# Nanobody substitutions against a four-helix bundle protein

The target is a four-helix bundle protein from the PVC group.

Target sequence: MTSPHFHHEKLTAYQRAIEFVAWVEGVNQEITGRSAAKEQLDRASTSILLNLAEGNGKRSAADRRRFFDIARGSAVECAACLDVFVAKNLITRERAREGKAILHEAVAMISGLISHFSTKIGEDAEGYGLAEFGDKETREGDKKQDSIRP

Starting nanobody, numbered sequentially: QVQLVESGGGLVQPGGSLRLSCAASGSDFSKAFHGWYRQAPGKQRELVAHIFSSGRLIYADSVKGRFTISRDNAKNTVYLQMNSLKPEDTAVYYCNEYVITVDLAGRTVTAKLLSWGQGTQVTVSS

This is the structural model for those sequences.
């Protein structure tokens, strides 16, 4: 069991990415031979995990967001790889929907992380830029909590 | 070394039920991913059901609503409850165990298959 606080939320997105990698391995057990499509999918799915881990290890909100953006892009690339698998008759459309469902959940959670740290960047920039008071003394973001979506 | 032993196969009439068991030893069972696969003579091995370390379940369309995968972490055992069996379910059923290893320093992610079971025959006679 891991610690629950921020680690738990980031583990949820990371866990979904892990599940996708495991799902890919299940598909690979059904497909014989090598192909460029399998190699690209393996590379893209790996990229999701590595960029989530990298972003989780950064200190600044801006750095965290940058890596999470890359992770989301890699997840979209995985979805496109599954479309290629279907077009090449390597898997059925229904099988691809299974993988895409996991990716959709992962993308939703990664998007929540991006939104969270975009809010943090805004709060940091607003705090940095708010040396005076006035209409900006009460920030909308300070009184609202953007949740990290599963 | 991870070892997987399947049991519970046999001969059954159409519409019948069987419960397959896959007992694991030598593994960190609760953190692993498990799958049931089947292979009929002359056909490729196909996924039947998958249970993820998180508890997520995946089923082949051909078995949805009829088969249920589950596991008992205390017994290190994965089950496949097979109901409403059909002749086309006739196959050797195999279980397997995966782990996903992430090496951040080496920048690698490996879906590592640890073991396959020996298989158990399921025959649905018409």
């Amino acid at each position: 069991m891991t610690s629950p606080h921020f680690h738990h939320e980031k583990l949820t997105a990371y866990q979904r990415a892990i599940e996708f990698v495991a799902w890919v391995e299940g598909v690979n057990q059904e497909i014989t031979g090598r192909s460029a499509a399998k190699e690209q999918l393996d590379r893209a799915s790996t990229s999701i995990l590595l960029n989530l881990a990298e972003g989780n290890g950064k200190r600044s909100a801006a750095d965290r967001r940058r890596f999470f953006d890359i992770a989301r892009g890699s997840a979209v690339e995985c979805a496109a790889c599954l479309d290629v698998f279907v077009a090449k008759n390597l898997i059925t459309r229904e099988r691809a929907r299974e993988g895409k469902a996991i990716l959709h959940e992962a993308v939703a959670m990664i998007s929540g992380l991006i939104s969270h740290f975009s809010t943090k960047i805004g709060e940091d920039a607003e705090g940095y830029g708010l040396a005076e008071f006035g209409d900006k003394e009460t920030r909308e973001g300070d009184k609202k909590q953007d949740s990290i979506r599963p | 070394q991870v070892q997987l032993v399947e049991s519970g196969g046999g001969l059954v009439q159409p519409g019948g039920s069987l419960r397959l068991s896959c007992a694991a030893s030598g593994s960190d069972f609760s953190k692993a991913f498990h799958g049931w696969y089947r292979q009929a003579p002359g056909k490729q091995r196909e996924l039947v059901a998958h249970i993820f370390s998180s508890g997520r379940l995946i089923y082949a369309d051909s078995v949805k609503g009829r088969f249920t995968i589950s596991r008992d972490n205390a017994k290190n055992t994965v089950y496949l409850q097979m109901n409403s069996l059909k002749p086309e379910d006739t196959a050797v059923y195999y279980c397997n165990e995966y782990v996903i290893t992430v090496d951040l320093a080496g920048r690698t992610v490996t879906a590592k298959l640890l073991s396959w079971g020996q298989g158990t025959q399921v025959t649905v006679s018409s």

All structures and binding changes here are computed predictions, not measurements.

## The binder's CDR2 and CDR3 loops

Are histidine in place of Arg56 and tryptophan in place of Leu113 favourable for binding? Arg56 forms salt bridges with target Glu19 and Glu105; Leu113 grazes target Glu25 and Gln29.

Prediction: No, strongly unfavourable. The mutant cannot be placed reliably. Mostly uncharged histidine probably forfeits the salt bridges, though tryptophan may share the blame.

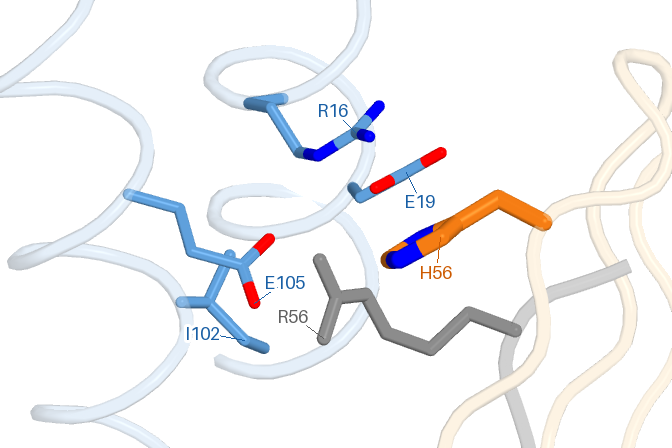
Histidine in place of Arg56 near target Glu19 and Glu105, with the old side chain gray, the new orange and target residues blue. In every panel, a dashed line is a polar contact in that particular model; the discussion ignores those that don't recur across predictions.

Does binding improve with valines in place of Phe52 and Tyr59? Phe52 rests on target Glu19, Trp23 and Ile102; Tyr59 brushes target Glu98.

Prediction: No, it declines. Val59 makes a backbone hydrogen bond to target Arg95, but Val52 reaches only target Glu19 and Ala22, probably leaving a hydrophobic patch uncovered.

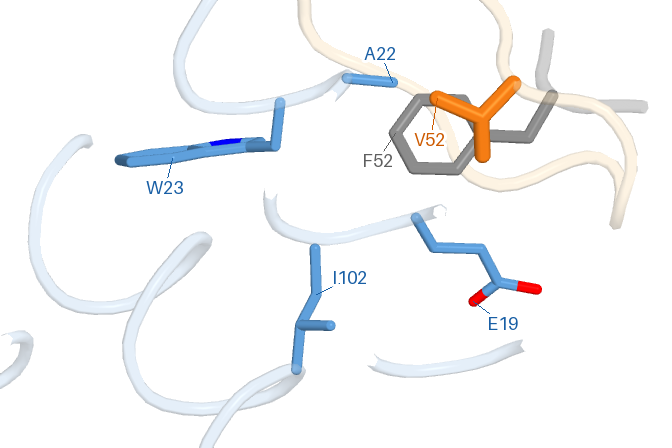
Valine in place of Phe52, with target Glu19, Ala22, Trp23 and Ile102.

True or false: leucine in place of Ile100 and asparagine in place of Val109 change binding very little. Ile100 touches target Ile18, Val21 and Ala22; Val109 touches target Thr46, Leu49 and Leu50.

Prediction: False; binding deteriorates sharply. No dependable pose emerges. A polar amide likely suits the target's leucines poorly.

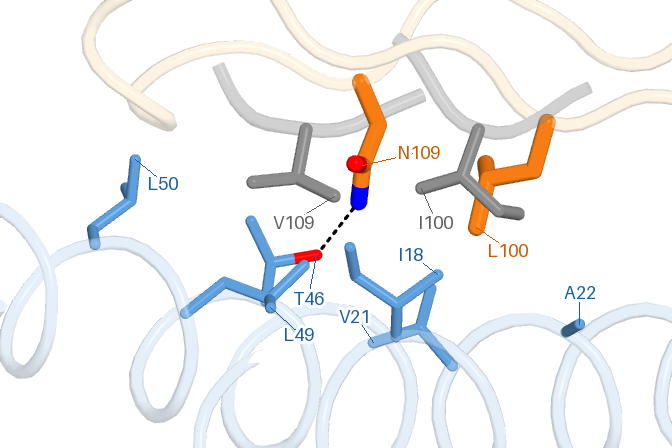
Leucine in place of Ile100 and asparagine in place of Val109, with target Ile18, Val21, Leu49 and Leu50.

Should tryptophan in place of Tyr98 and arginine in place of Leu113 leave binding intact, or change it? Tyr98 lies against target Glu25, which Leu113 only skims.

Prediction: Change it, for the better; this mutant becomes the working design. Trp98 hydrogen-bonds to the backbone of target Ala22 and covers Glu25 and Gly26. Arg113 forms a salt bridge with target Glu25 and leans on Gln29. Broader coverage and charge pairing may both help.

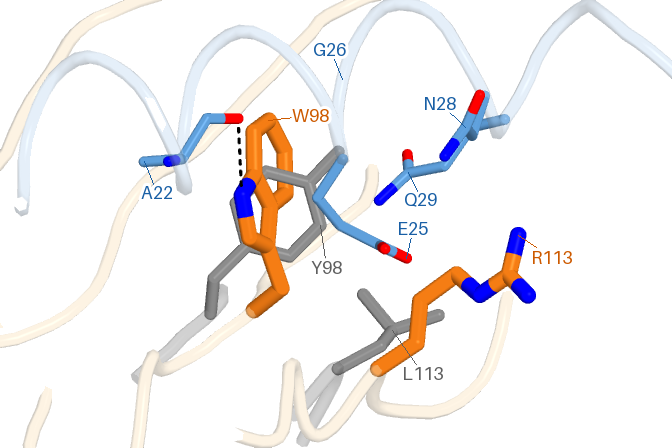
Tryptophan in place of Tyr98 and arginine in place of Leu113, with target Ala22, Glu25, Gly26 and Gln29.

Is a mutant with leucine in place of Phe52 and lysine in place of Arg56 worth pursuing? The original residues hold target Trp23, Ile102, Glu19 and Glu105.

Prediction: No, it binds far worse. Its placement is uncertain. Leucine lacks the aromatic face, and lysine, though positive, may bridge two glutamates less readily.

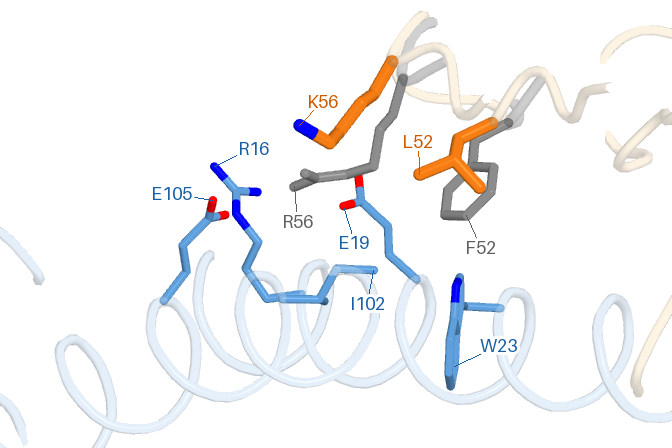
Leucine in place of Phe52 and lysine in place of Arg56, overlaid on the earlier pose near target Glu19, Trp23 and Glu105.

## The binder's positions 100 and 113

With leucine in place of Ile100 and lysine in place of Arg113, is binding less or more avid than the working design's? Ile100 contacts target Val21 and Ala22; Arg113 pairs with target Glu25.

Prediction: About equally avid; the working design stays. Leu100 keeps both contacts and adds target Ile18, while Lys113 retains the salt bridge. Leucine's tolerance here points to Asn109 as the earlier problem.

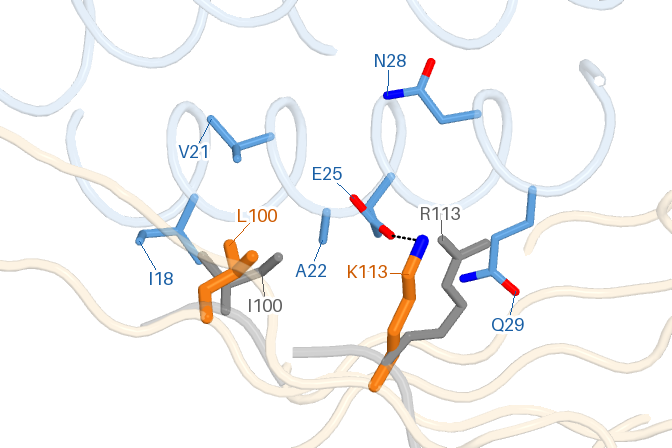
Leucine in place of Ile100 and lysine in place of Arg113, with target Ile18, Val21 and Glu25.

Is phenylalanine in place of Ile100 favourable, again with lysine in place of Arg113? The same contacts with target Val21, Ala22 and Glu25 are at stake.

Prediction: No, unfavourable. Phe100 still meets target Val21 and Ala22, but Lys113 makes no lasting contact. Only position 100 differs from the previous mutant, so the ring's bulk probably disturbs the fit.

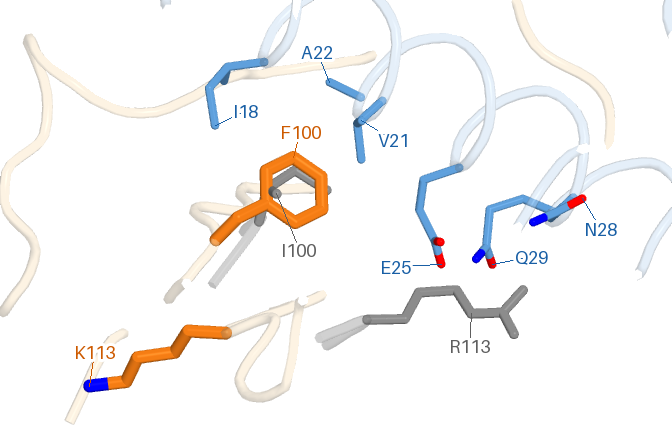
Phenylalanine in place of Ile100 and lysine in place of Arg113, with target Val21, Ala22 and Glu25.

Does binding improve with proline in place of Ile100, beside target Val21, and valine in place of Arg113, the partner of target Glu25?

Prediction: No, it declines steeply. The model finds no convincing arrangement. Proline may distort CDR3, and valine cannot form a salt bridge.

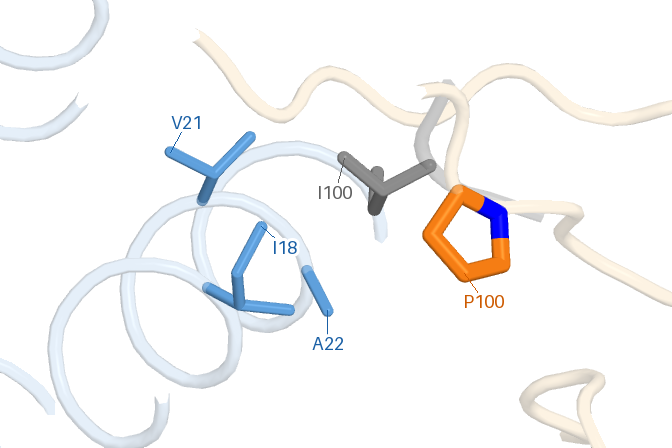
Proline in place of Ile100, overlaid on the earlier pose near target Ile18, Val21 and Ala22.

## The binder's loops across both target patches

True or false: methionine in place of Ile58 and leucine in place of Arg107 change binding very little. Ile58 touches target Glu98; Arg107 rests on target Leu50 and pairs with Glu54.

Prediction: False; binding deteriorates greatly. The pose is unresolved. Losing the charge pair is a plausible cause, though methionine may contribute.

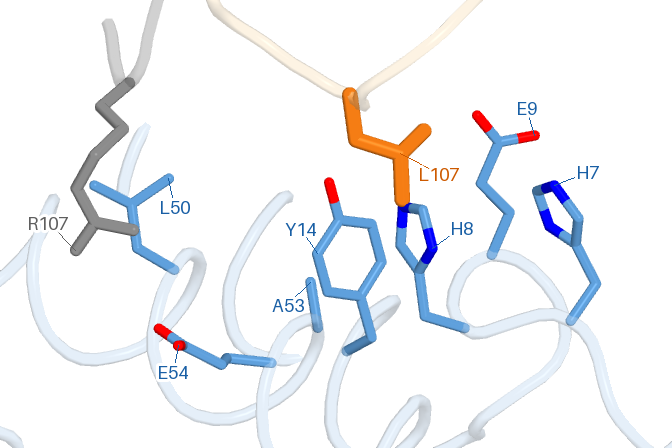
Leucine in place of Arg107, overlaid on the earlier pose near target Leu50 and Glu54.

Should asparagine in place of Trp98 and histidine in place of Ala111 leave binding intact? Trp98 spans target Ala22, Glu25 and Gly26; Ala111 touches target Glu25.

Prediction: They change it, much for the worse. Asn98 barely reaches the target, His111 has no stable contact, and Arg113 loses its salt bridge. Removing the large ring likely loosens CDR3.

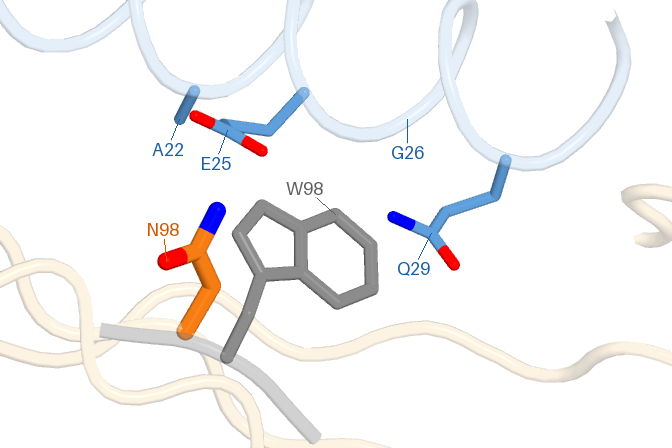
Asparagine in place of Trp98, with target Ala22, Glu25 and Gly26.

Is leucine in place of Phe52 worth pursuing alongside asparagine in place of Val102? Phe52 covers target Trp23 and Ile102; Val102 grazes target Tyr14, Ile18 and Leu49.

Prediction: No, binding is far weaker. No trustworthy complex results. Both substitutions plausibly reduce hydrophobic coverage.

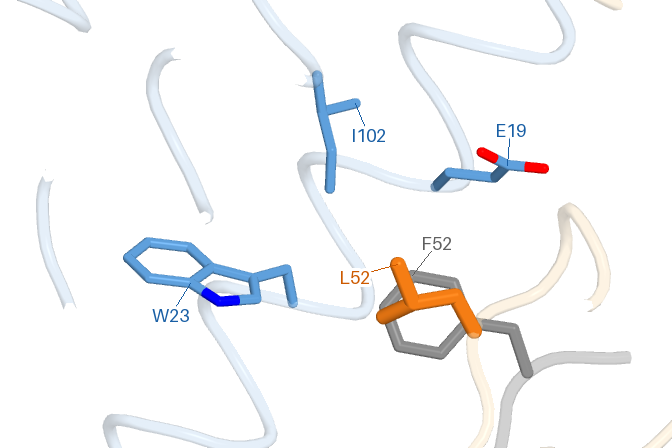
Leucine in place of Phe52, overlaid on the earlier pose near target Trp23 and Ile102.

Do histidines in place of Ile58 and Ala111 give less or more avid binding? The original residues contact target Glu98 and Glu25, respectively.

Prediction: Much less avid. His58 meets target Ile102, and His111 meets target Val21 and Glu25. Meanwhile Phe52 loses target Ile102 and Trp98 loses target Gly26, suggesting that the new rings displace useful neighbours.

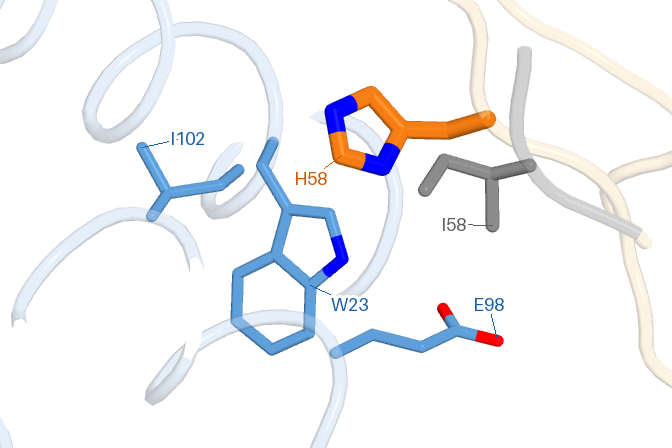
Histidine in place of Ile58, with target Trp23, Glu98 and Ile102.

Are threonine in place of Phe33 and isoleucine in place of Ala111 favourable? Phe33, in CDR1, touches target Ala22; Ala111 touches target Glu25.

Prediction: Yes, favourable; this becomes the working design. Both contacts persist, and Phe52 gains target Ala22, although Arg107 leaves target Leu50. Smaller Thr33 may make room, or Ile111 may fill space better.

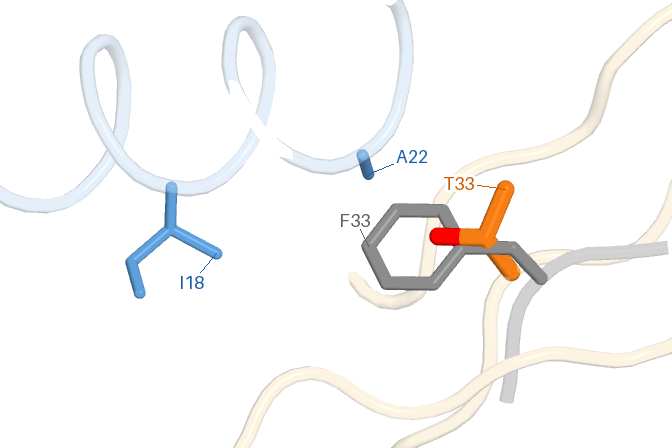
Threonine in place of Phe33, with target Ile18 and Ala22.

Does binding improve with tyrosine in place of Trp98 and serine in place of Ile111? Trp98 now extends from target Ala22 to Gln29; Ile111 lies against target Glu25.

Prediction: No, it declines substantially. Tyr98 touches target Val21, Ala22 and Glu25 but lacks the backbone hydrogen bond, and Ser111 makes no persistent contact. Binder Phe52 also loses target Trp23, so the smaller pair probably shifts the interface.

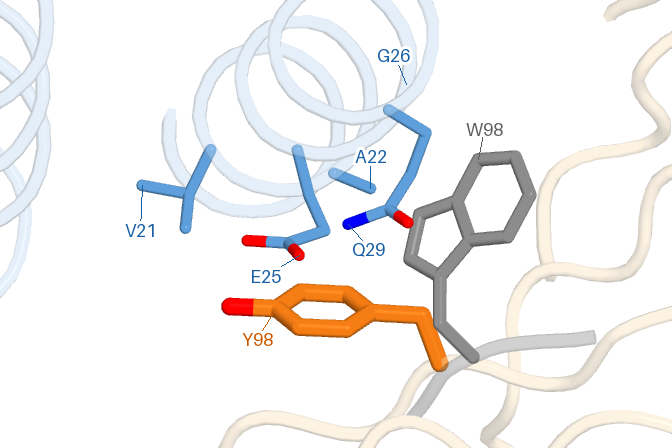
Tyrosine in place of Trp98, with target Val21, Ala22, Glu25 and Gly26.

True or false: glycine in place of Ile58 and arginine in place of Gly106 change binding very little. Ile58 contacts target Glu98; Gly106 has no regular partner.

Prediction: False; binding improves, making this the working design. Gly58 scarcely touches target Glu98, Arg106 finds no steady partner, and Arg56 now rests against target Arg16. These contacts do not explain the gain.

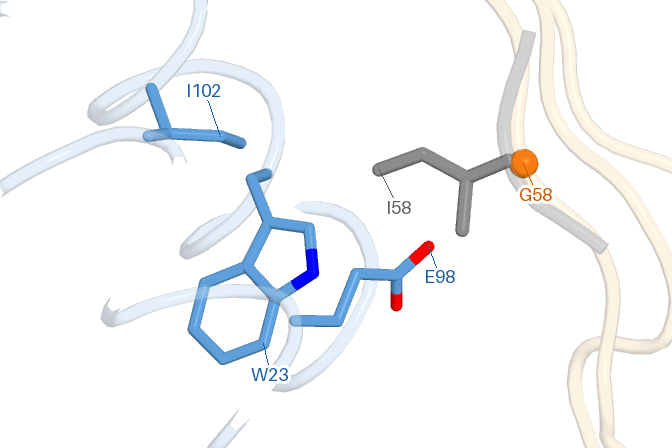
Glycine in place of Ile58, with target Trp23, Glu98 and Ile102.

## The binder's Ser54 and CDR3 tip

Should glutamate in place of Ser54 and tyrosine in place of Val102 leave binding intact? Ser54 hydrogen-bonds to target Glu19; Val102 touches target Leu49.

Prediction: They change it, greatly for the worse. The binding geometry is unclear. Glutamate may repel target Glu19, and tyrosine may be too large.

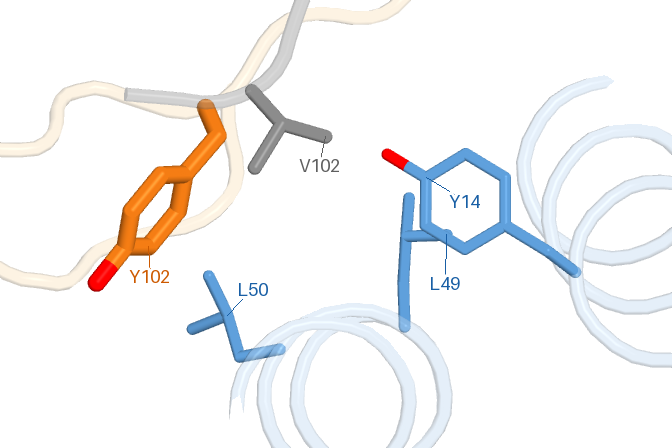
Tyrosine in place of Val102, overlaid on the earlier pose near target Tyr14, Leu49 and Leu50.

Is a mutant with threonine in place of Ser54 and aspartate in place of Arg107 worth pursuing? The original residues engage target Glu19 and Glu54, respectively.

Prediction: No, it binds far worse. No credible pose appears. Threonine keeps a hydroxyl, so aspartate facing a target glutamate is the likelier cause.

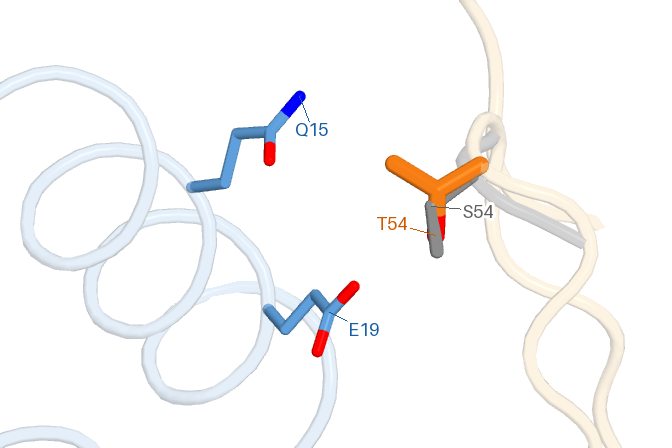
Threonine in place of Ser54, overlaid on the earlier pose near target Gln15 and Glu19.

## The whole interface

The best design carries Thr33, Gly58, Trp98, Arg106, Ile111 and Arg113. It has a confidently modelled interface and is predicted to bind far better than the starting nanobody.

Final sequence: QVQLVESGGGLVQPGGSLRLSCAASGSDFSKATHGWYRQAPGKQRELVAHIFSSGRLGYADSVKGRFTISRDNAKNTVYLQMNSLKPEDTAVYYCNEWVITVDLARRTVTIKRLSWGQGTQVTVSS

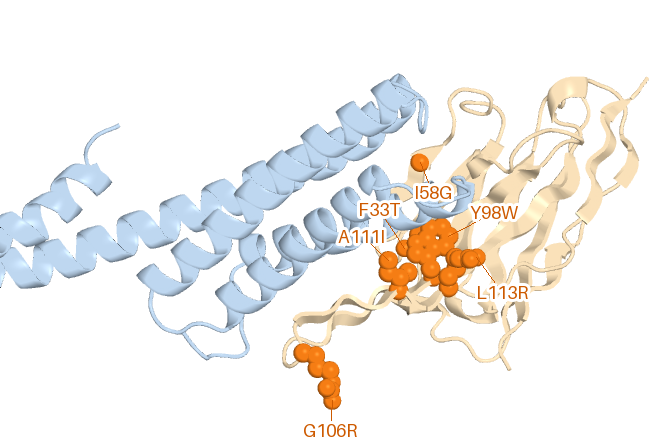
The final complex, target pale blue and binder pale orange, with substituted side chains as orange spheres.

The predictions favor positive side chains facing the target's glutamates: binder Arg56 at Glu19 and Glu105, Arg107 at Glu54, and arginine or lysine at 113 beside Glu25. They also favor broad aromatic rings, with binder Phe52 over target Trp23 and Ile102, and binder Trp98 along target Ala22 to Gln29.

Aliphatic residues suit binder positions 100, 102, 109 and 111, which cover target Ile18, Val21, Leu49, Leu50 and the side of Glu25. Small residues fit at binder positions 33 and 58, and Ser54 supplies a hydrogen bond to target Glu19.

Because substitutions come in pairs, most individual effects remain inferences. The predictions discourage shrinking the rings at binder positions 52 and 98, putting phenylalanine or proline at 100, placing polar residues against the target's leucines, and setting acids opposite its glutamates.